Target, hemerythrin-like domain-containing protein: MSFQWMDDYASGNAVLDTAKKSLFELSEKLEATDDWIALRHVILALYKEMKALFEIEEAWMREAKYAARDVHCQQHADFLERLADRSTDVGKGHMNKKAILKVMTEWAQNHVPGEDAALTRVVQPQS

Starting minibinder: SSSRRDRREIRFLARMLRLLIRDLVDEIRRAARRKDDDGEDDEDFRSRAAELLEFIAEILAEIIEVIRKEARDAQ

Computed backbone of the complex, before any changes:
Amino acid sequence: MSFQWMDDYASGNAVLDTAKKSLFELSEKLEATDDWIALRHVILALYKEMKALFEIEEAWMREAKYAARDVHCQQHADFLERLADRSTDVGKGHMNKKAILKVMTEWAQNHVPGEDAALTRVVQPQS
Amino acid sequence: SSSRRDRREIRFLARMLRLLIRDLVDEIRRAARRKDDDGEDDEDFRSRAAELLEFIAEILAEIIEVIRKEARDAQ
Repeated sequence: MSFQWMDDYASGNAVLDTAKKSLFELSEKLEATDDWIALRHVILALYKEMKALFEIEEAWMREAKYAARDVHCQQHADFLERLADRSTDVGKGHMNKKAILKVMTEWAQNHVPGEDAALTRVVQPQS
Repeated sequence: SSSRRDRREIRFLARMLRLLIRDLVDEIRRAARRKDDDGEDDEDFRSRAAELLEFIAEILAEIIEVIRKEARDAQ
């Protein structure tokens, strides 16, 4: 379980890379946060930053006319919905931090080196 | 679309708001059931209630901002 940014995740798009690094850092903060009110603040920030990141990436895919754009955008929508569902799942009034971390881990460990890397190999940074 | 994503964000924020309000009500109920004043318990209640109210206000401000954005975009 690691949210360490690796240099080979860089797309060359500075705005996109900065947004991804920030989300990696915030995911680390999620893992380190135990106070439940503080955890709620981190979760709100995660949702907002993930939404903003996906908007940037989707605009980049649209400009490049990326062939797999629709599938990639659907994955983005699924991540946001899962984050919302896991973070508002109440149980006995306790958030399931492990389930929330799992959403972020799948994004960081599967989506970023997989689908995002595939996008980078096809699309050059826009000037 | 931008509108669909904004509606999803409002739904998420509304879910969080509902949970925070429920937590606040639970804190109020616990305070109301306690026997005569144990000073530490009253301070804990006031501190947690203040934190919850401040976060509720933050969520409301976020919802208002998204709604205002949608109104501008709909022009």

All structures and effects on binding are a prediction model's presumably reasonable guesses, not measurements.

## Trial 1: F12L

If F12L is applied to the starting binder, predicted binding drops sharply. Binder Phe12, in helix 1, rests against target Tyr47, Ala84 and Thr88. With leucine, the model cannot place the binder reliably, suggesting that the broad ring helps seat it. The starting design remains the template.

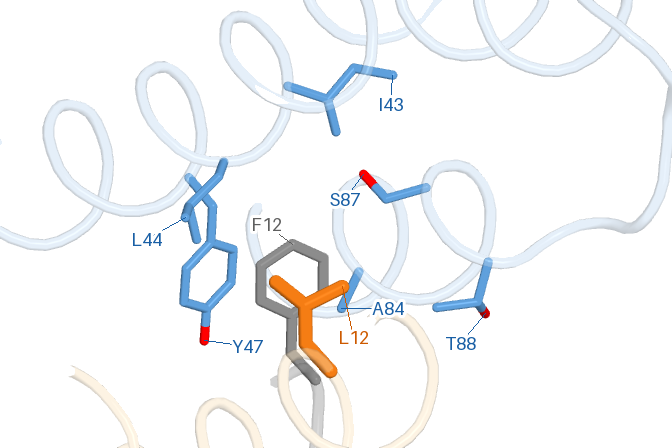
F12L beside target Tyr47, Ala84 and Thr88, with the old side chain gray, the new one orange and target residues blue. Here and below, any dashes link polar atoms that lie close in one sampled model; the discussion ignores those that don't recur across predictions.

## Trial 2: F12M

On this prediction, F12M would make binding weaker. Methionine still reaches target Tyr47 and Ala84 but loses Thr88, and binder Leu19 leaves target Val90. A flexible chain may fill this site less well than a flat ring. The template keeps Phe12.

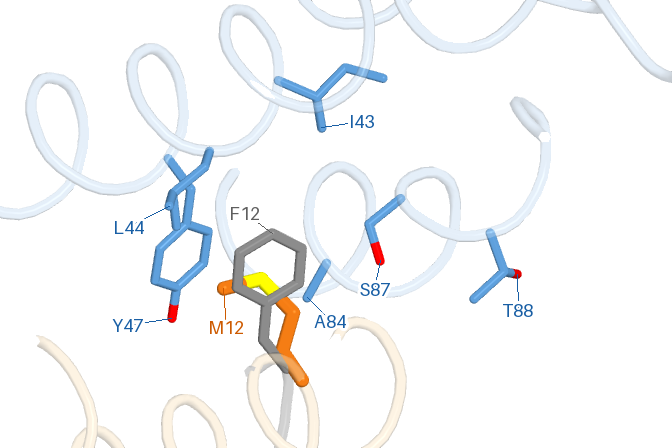
F12M beside target Tyr47, Ala84 and Thr88.

## Trial 3: F55L

Given F55L, the model would expect improved binding. Leucine at this helix 2 position lies against target Arg40 and His41, as phenylalanine does, while binder Phe12 and Met16 gain contact with target Leu44. The smaller hydrophobic side chain may let helix 1 settle more snugly. This variant becomes the template.

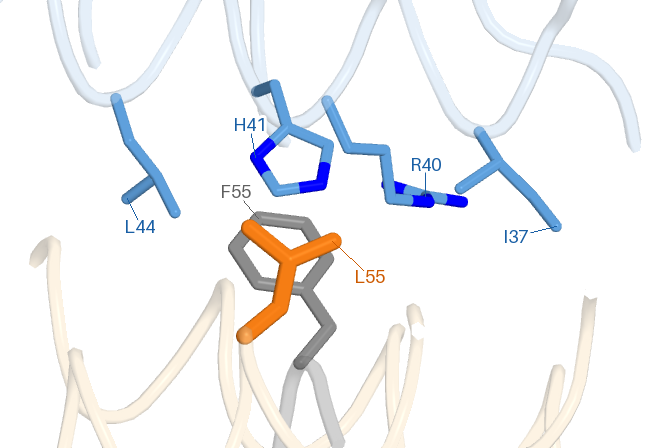
F55L near target Arg40, His41 and Leu44.

## Trial 4: L20W+L52I+L55N

Basically, L20W+L52I+L55N pushes predicted binding steeply downward. Binder Trp20 extends beyond target Arg40 to Ile37 and His41, but position 52 loses target Trp36 and Ile37. Binder Asn55 trades packing for a hydrogen bond to target His41, and the binder shifts. Added bulk or lost hydrophobic cover could be responsible. None is kept.

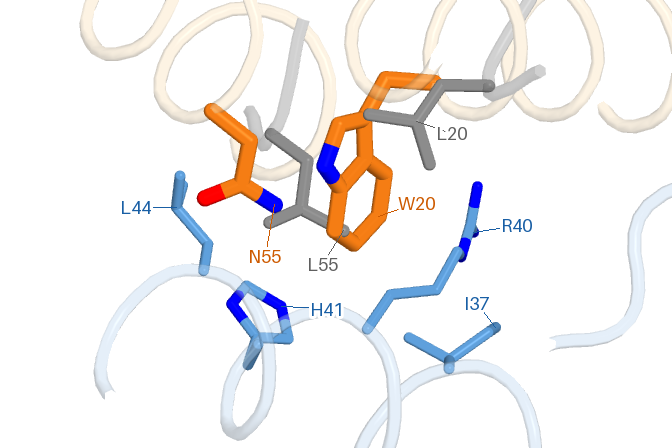
L20W+L55N near target Ile37, Arg40 and His41.

## Trial 5: F12Y

The F12Y variant is predicted to bind the target worse. Tyrosine retains target Tyr47, Ala84 and Thr88 and adds Ser87, but both it and binder Met16 lose target Leu44. Accommodating the hydroxyl may draw the ring away from that hydrophobic spot. Phe12 stays in the template.

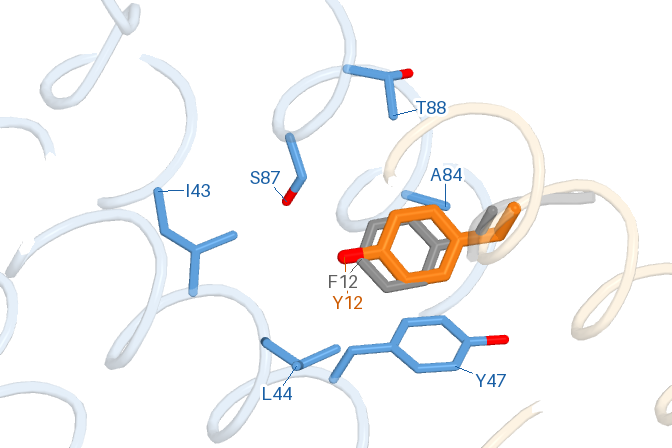
F12Y among target Leu44, Tyr47 and Ser87.

## Trial 6: F12M+L13T+R22K

Under F12M+L13T+R22K, modelled binding is severely impaired. Binder Met12 gains target Ile43 and Ser87 but loses Thr88. Binder position 13 still only grazes target Leu44, and Lys22 leaves the like charge of target Arg40. Binder Arg15 also loses its salt bridge to target Asp85. F12M, unfavorable alone earlier, probably contributes. The template stands.

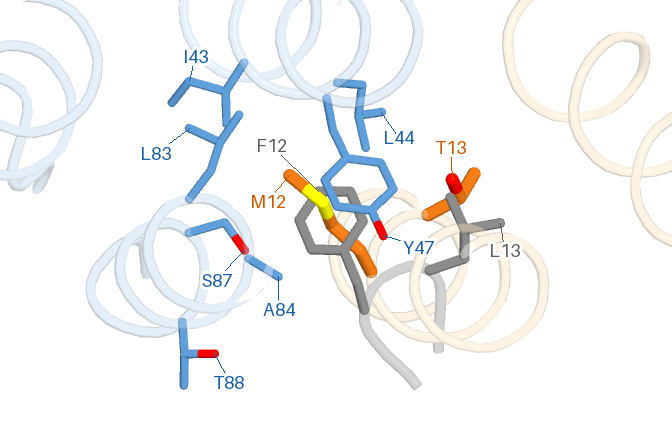
F12M+L13T near target Ile43, Leu44 and Tyr47.

## Trial 7: R22Q

If R22Q is applied, predicted binding stays about flat. Binder Arg22 sits near the similarly positive target Arg40, whereas neutral glutamine finds no lasting partner. Any repulsion there seems to cost little, and the template keeps arginine.

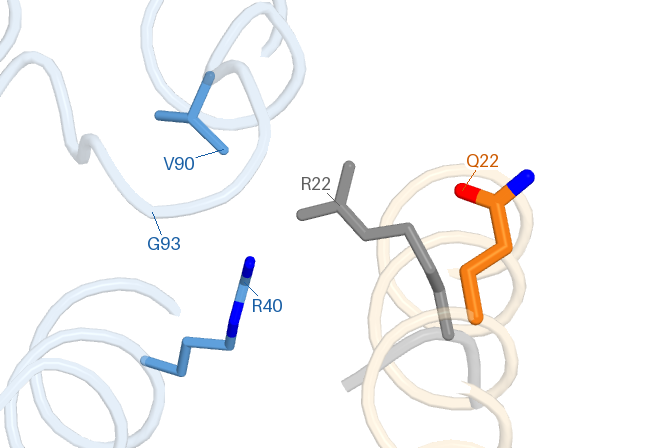
R22Q near target Arg40 and Val90.

## Trial 8: I59M

On this prediction, I59M would weaken binding. Either side chain touches target Leu44, but binder Leu55 loses target Arg40, and the salt bridge from binder Asp6 to target Lys51 disappears. The longer, unbranched methionine may disturb how the helices sit. The change is dropped.

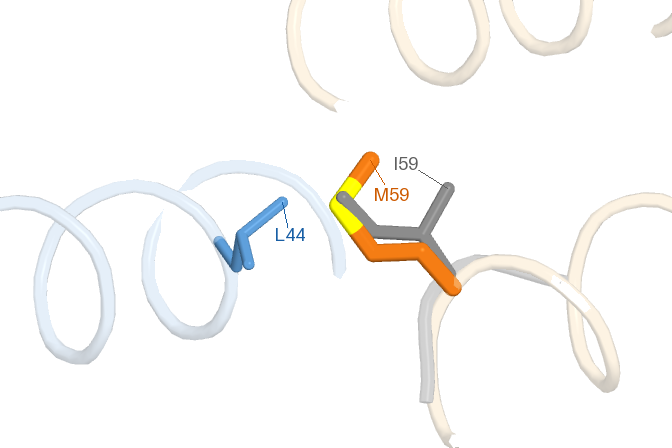
I59M beside target Leu44.

## Trial 9: R15F

Given R15F, the model would expect greatly diminished binding. Binder Arg15 lies against target Thr88 and pairs its charge with Asp85. Phenylalanine preserves the packing but cannot form the salt bridge, which suggests that charge matters here. Arg15 stays in the template.

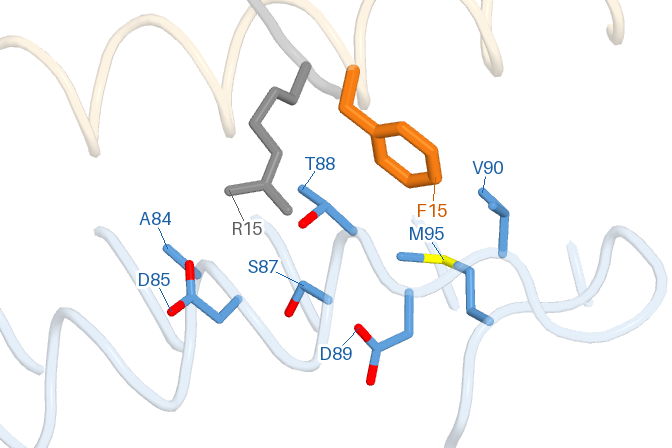
R15F beside target Asp85 and Thr88.

## Trial 10: L13V+R15I+L55H

Basically, L13V+R15I+L55H pushes computed binding far downward. No reliable complex emerges, so the new contacts are unknown. R15I removes the charge that pairs with target Asp85, L55H puts a polar ring where leucine meets target Arg40 and His41, and L13V shortens a marginal contact residue. Their effects cannot be separated, and none is kept.

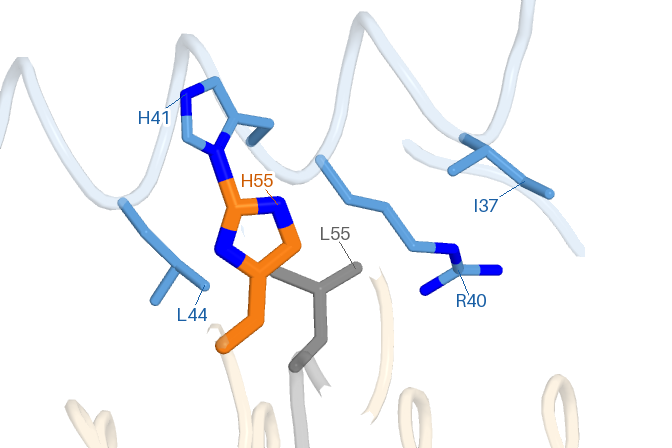
L55H near target Arg40 and His41.

## Trial 11: M16Y

The M16Y variant is predicted to bind the target better. Tyrosine keeps methionine's contacts with target Arg40, Leu44 and Thr88, reaches Ile43 and Met95, and hydrogen-bonds to the Arg40 backbone. A ring with a polar tip appears to suit this largely nonpolar site. Binder Glu58 also gains a salt bridge to target Lys48. This variant becomes the template.

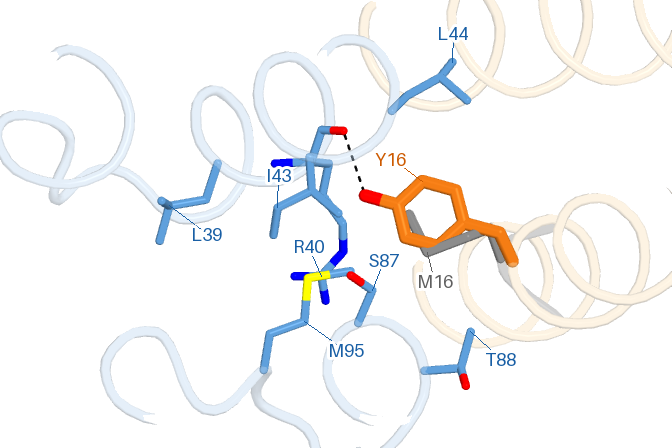
M16Y among target Arg40, Ile43, Leu44 and Met95.

## Trial 12: I59V

Under I59V, predicted binding is roughly preserved. Valine, branched like isoleucine but a carbon smaller, still meets target Leu44, so the extra carbon seems dispensable. The template keeps Ile59.

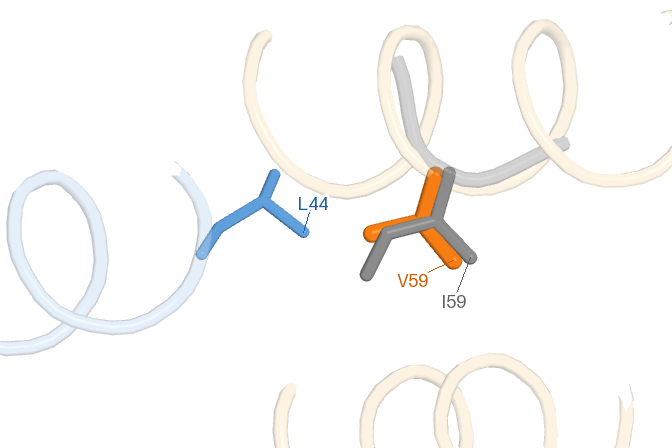
I59V beside target Leu44.

## Trial 13: R8L+Y16I+R48I

If R8L+Y16I+R48I is applied, expected binding falls sharply. Binder Ile16 retains only target Leu44 and Thr88, giving up tyrosine's reach and backbone hydrogen bond. Binder position 48 loses target Trp36, while position 8 moves from target Ala77 to Leu80 and Glu81. Losing tyrosine is a plausible cause, though not isolated here. The template stands.

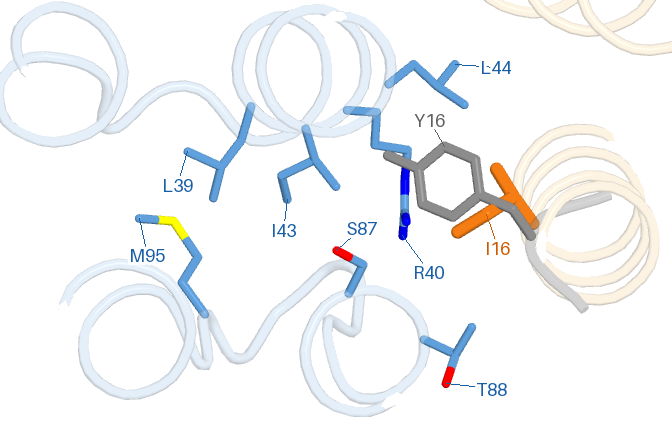
Y16I near target Arg40, Leu44 and Thr88.

## Trial 14: Y16R+E58D+E62K

On this prediction, Y16R+E58D+E62K would make binding much weaker. The model finds no dependable placement. In the template's geometry, binder Arg16 would bring positive charge toward target Arg40, while E58D shortens one partner of target Lys48 and E62K reverses the charge of another. Any of these could hurt, and all are dropped.

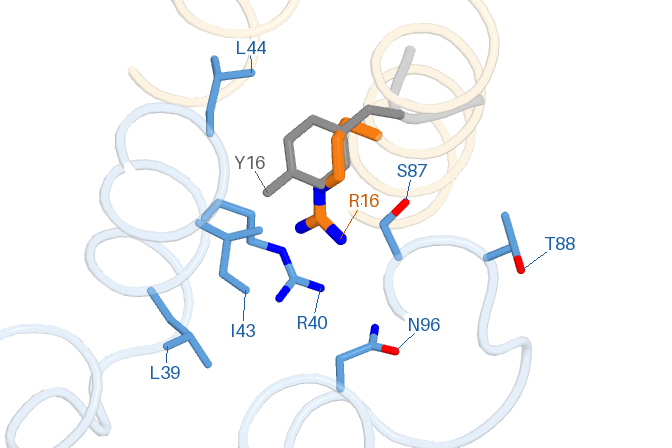
Y16R near target Arg40, Ile43 and Leu44.

## Trial 15: L13F+I59V+A74L

Given L13F+I59V+A74L, the model would expect improved binding. Where binder Leu13 only brushes target Leu44, phenylalanine lies against Leu44, Tyr47 and Lys48. Binder Val59 keeps target Leu44, and position 74 has no consistent contact before or after. With I59V neutral alone, the larger ring is the likeliest cause, although A74L may contribute. All three enter the template.

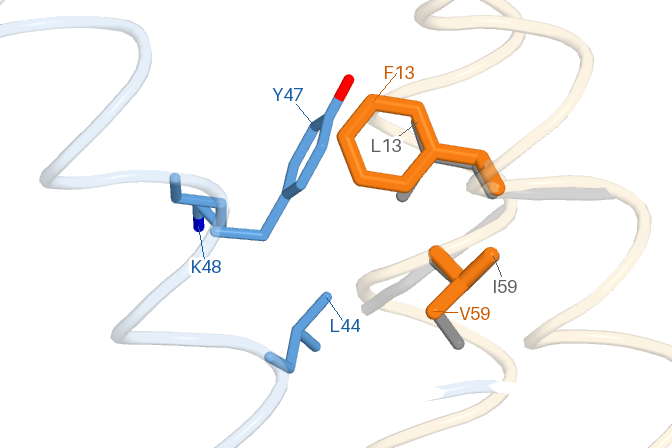
L13F+I59V beside target Leu44, Tyr47 and Lys48.

## Trial 16: F13P+R15A+E62K

Basically, F13P+R15A+E62K pushes predicted binding far downward. Binder Pro13 loses the ring's contacts and may distort helix 1. Binder Ala15 still touches target Thr88 but forfeits the hydrogen bond to it and the salt bridge to Asp85. Binder Lys62 no longer engages target Lys48. Each loss could matter, and the template is unchanged.

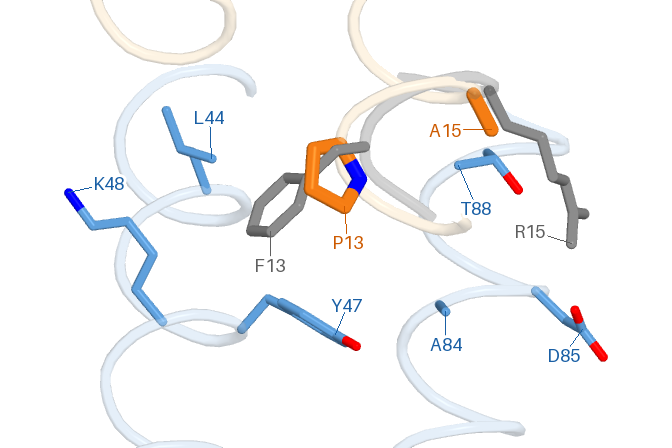
F13P+R15A near target Tyr47, Asp85 and Thr88.

## Trial 17: G39P

The G39P variant is predicted to bind about the same. Neither glycine nor proline at this helix 2 position holds a contact with the target, which may explain the tolerance. The template keeps glycine.

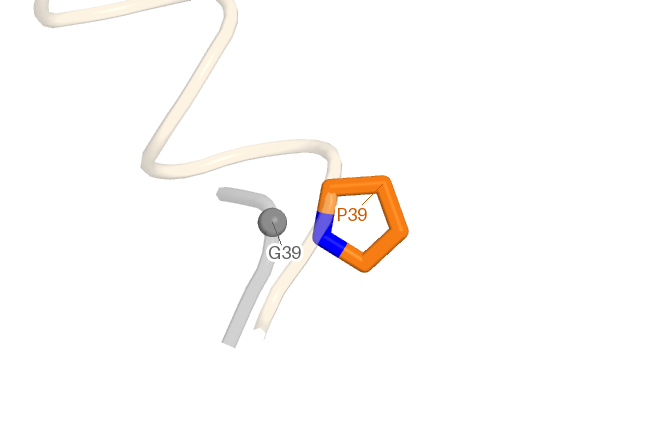
G39P, with no target residue close enough to draw.

## Trial 18: S2R+R5S+E62D

Under S2R+R5S+E62D, modelled binding is essentially preserved. Binder Asp62 maintains the packing and salt bridge with target Lys48, and position 2 stays off the interface. Binder Ser5 gives up the bridge to target Glu58 and only skims Lys51, so that bridge appears dispensable in this combination. None is carried forward.

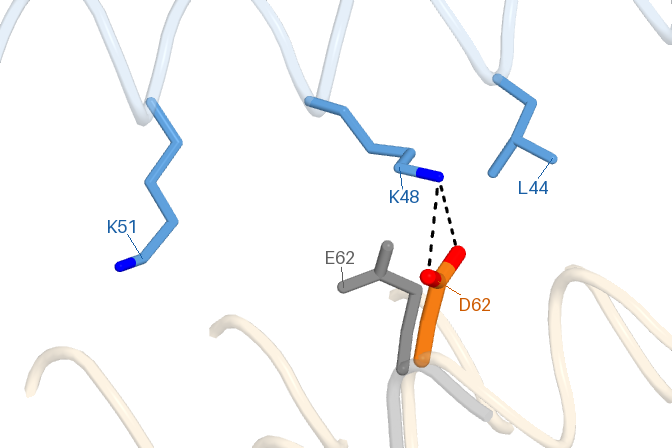
E62D near target Lys48 and Lys51.

## Final design

The best design carries L13F+M16Y+F55L+I59V+A74L and is predicted to bind far better than the start, with a confidently modelled interface.

Final sequence: SSSRRDRREIRFFARYLRLLIRDLVDEIRRAARRKDDDGEDDEDFRSRAAELLELIAEVLAEIIEVIRKEARDLQ

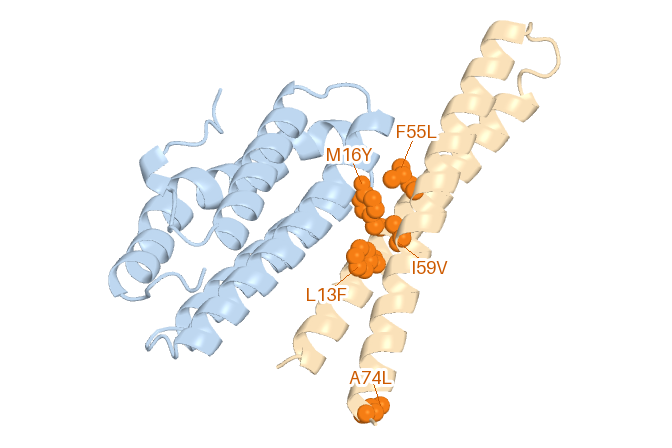
The final complex, with the target pale blue, the binder pale orange and side chains that differ from the start as orange spheres.

## What the target wants

The predictions favor aromatic side chains on helix 1 around target Leu44 and Tyr47. Binder position 12 prefers phenylalanine to leucine, methionine or tyrosine. Position 16 favors tyrosine, which combines packing with a hydrogen bond to the target Arg40 backbone, and position 13 probably benefits from phenylalanine. On helix 2, compact hydrophobic residues suit: leucine at 55, and isoleucine or valine rather than methionine at 59.

Around this core, the model favors binder Arg15 opposite target Asp85. Combined changes also suggest keeping acidic residues at binder positions 58 and 62 opposite target Lys48, and binder Leu52 against target Trp36 and Ile37. Designs fare poorly when they remove the charge at 15 or, alongside other changes, carry a polar residue at 55, tryptophan at 20, proline at 13 or lysine at 62.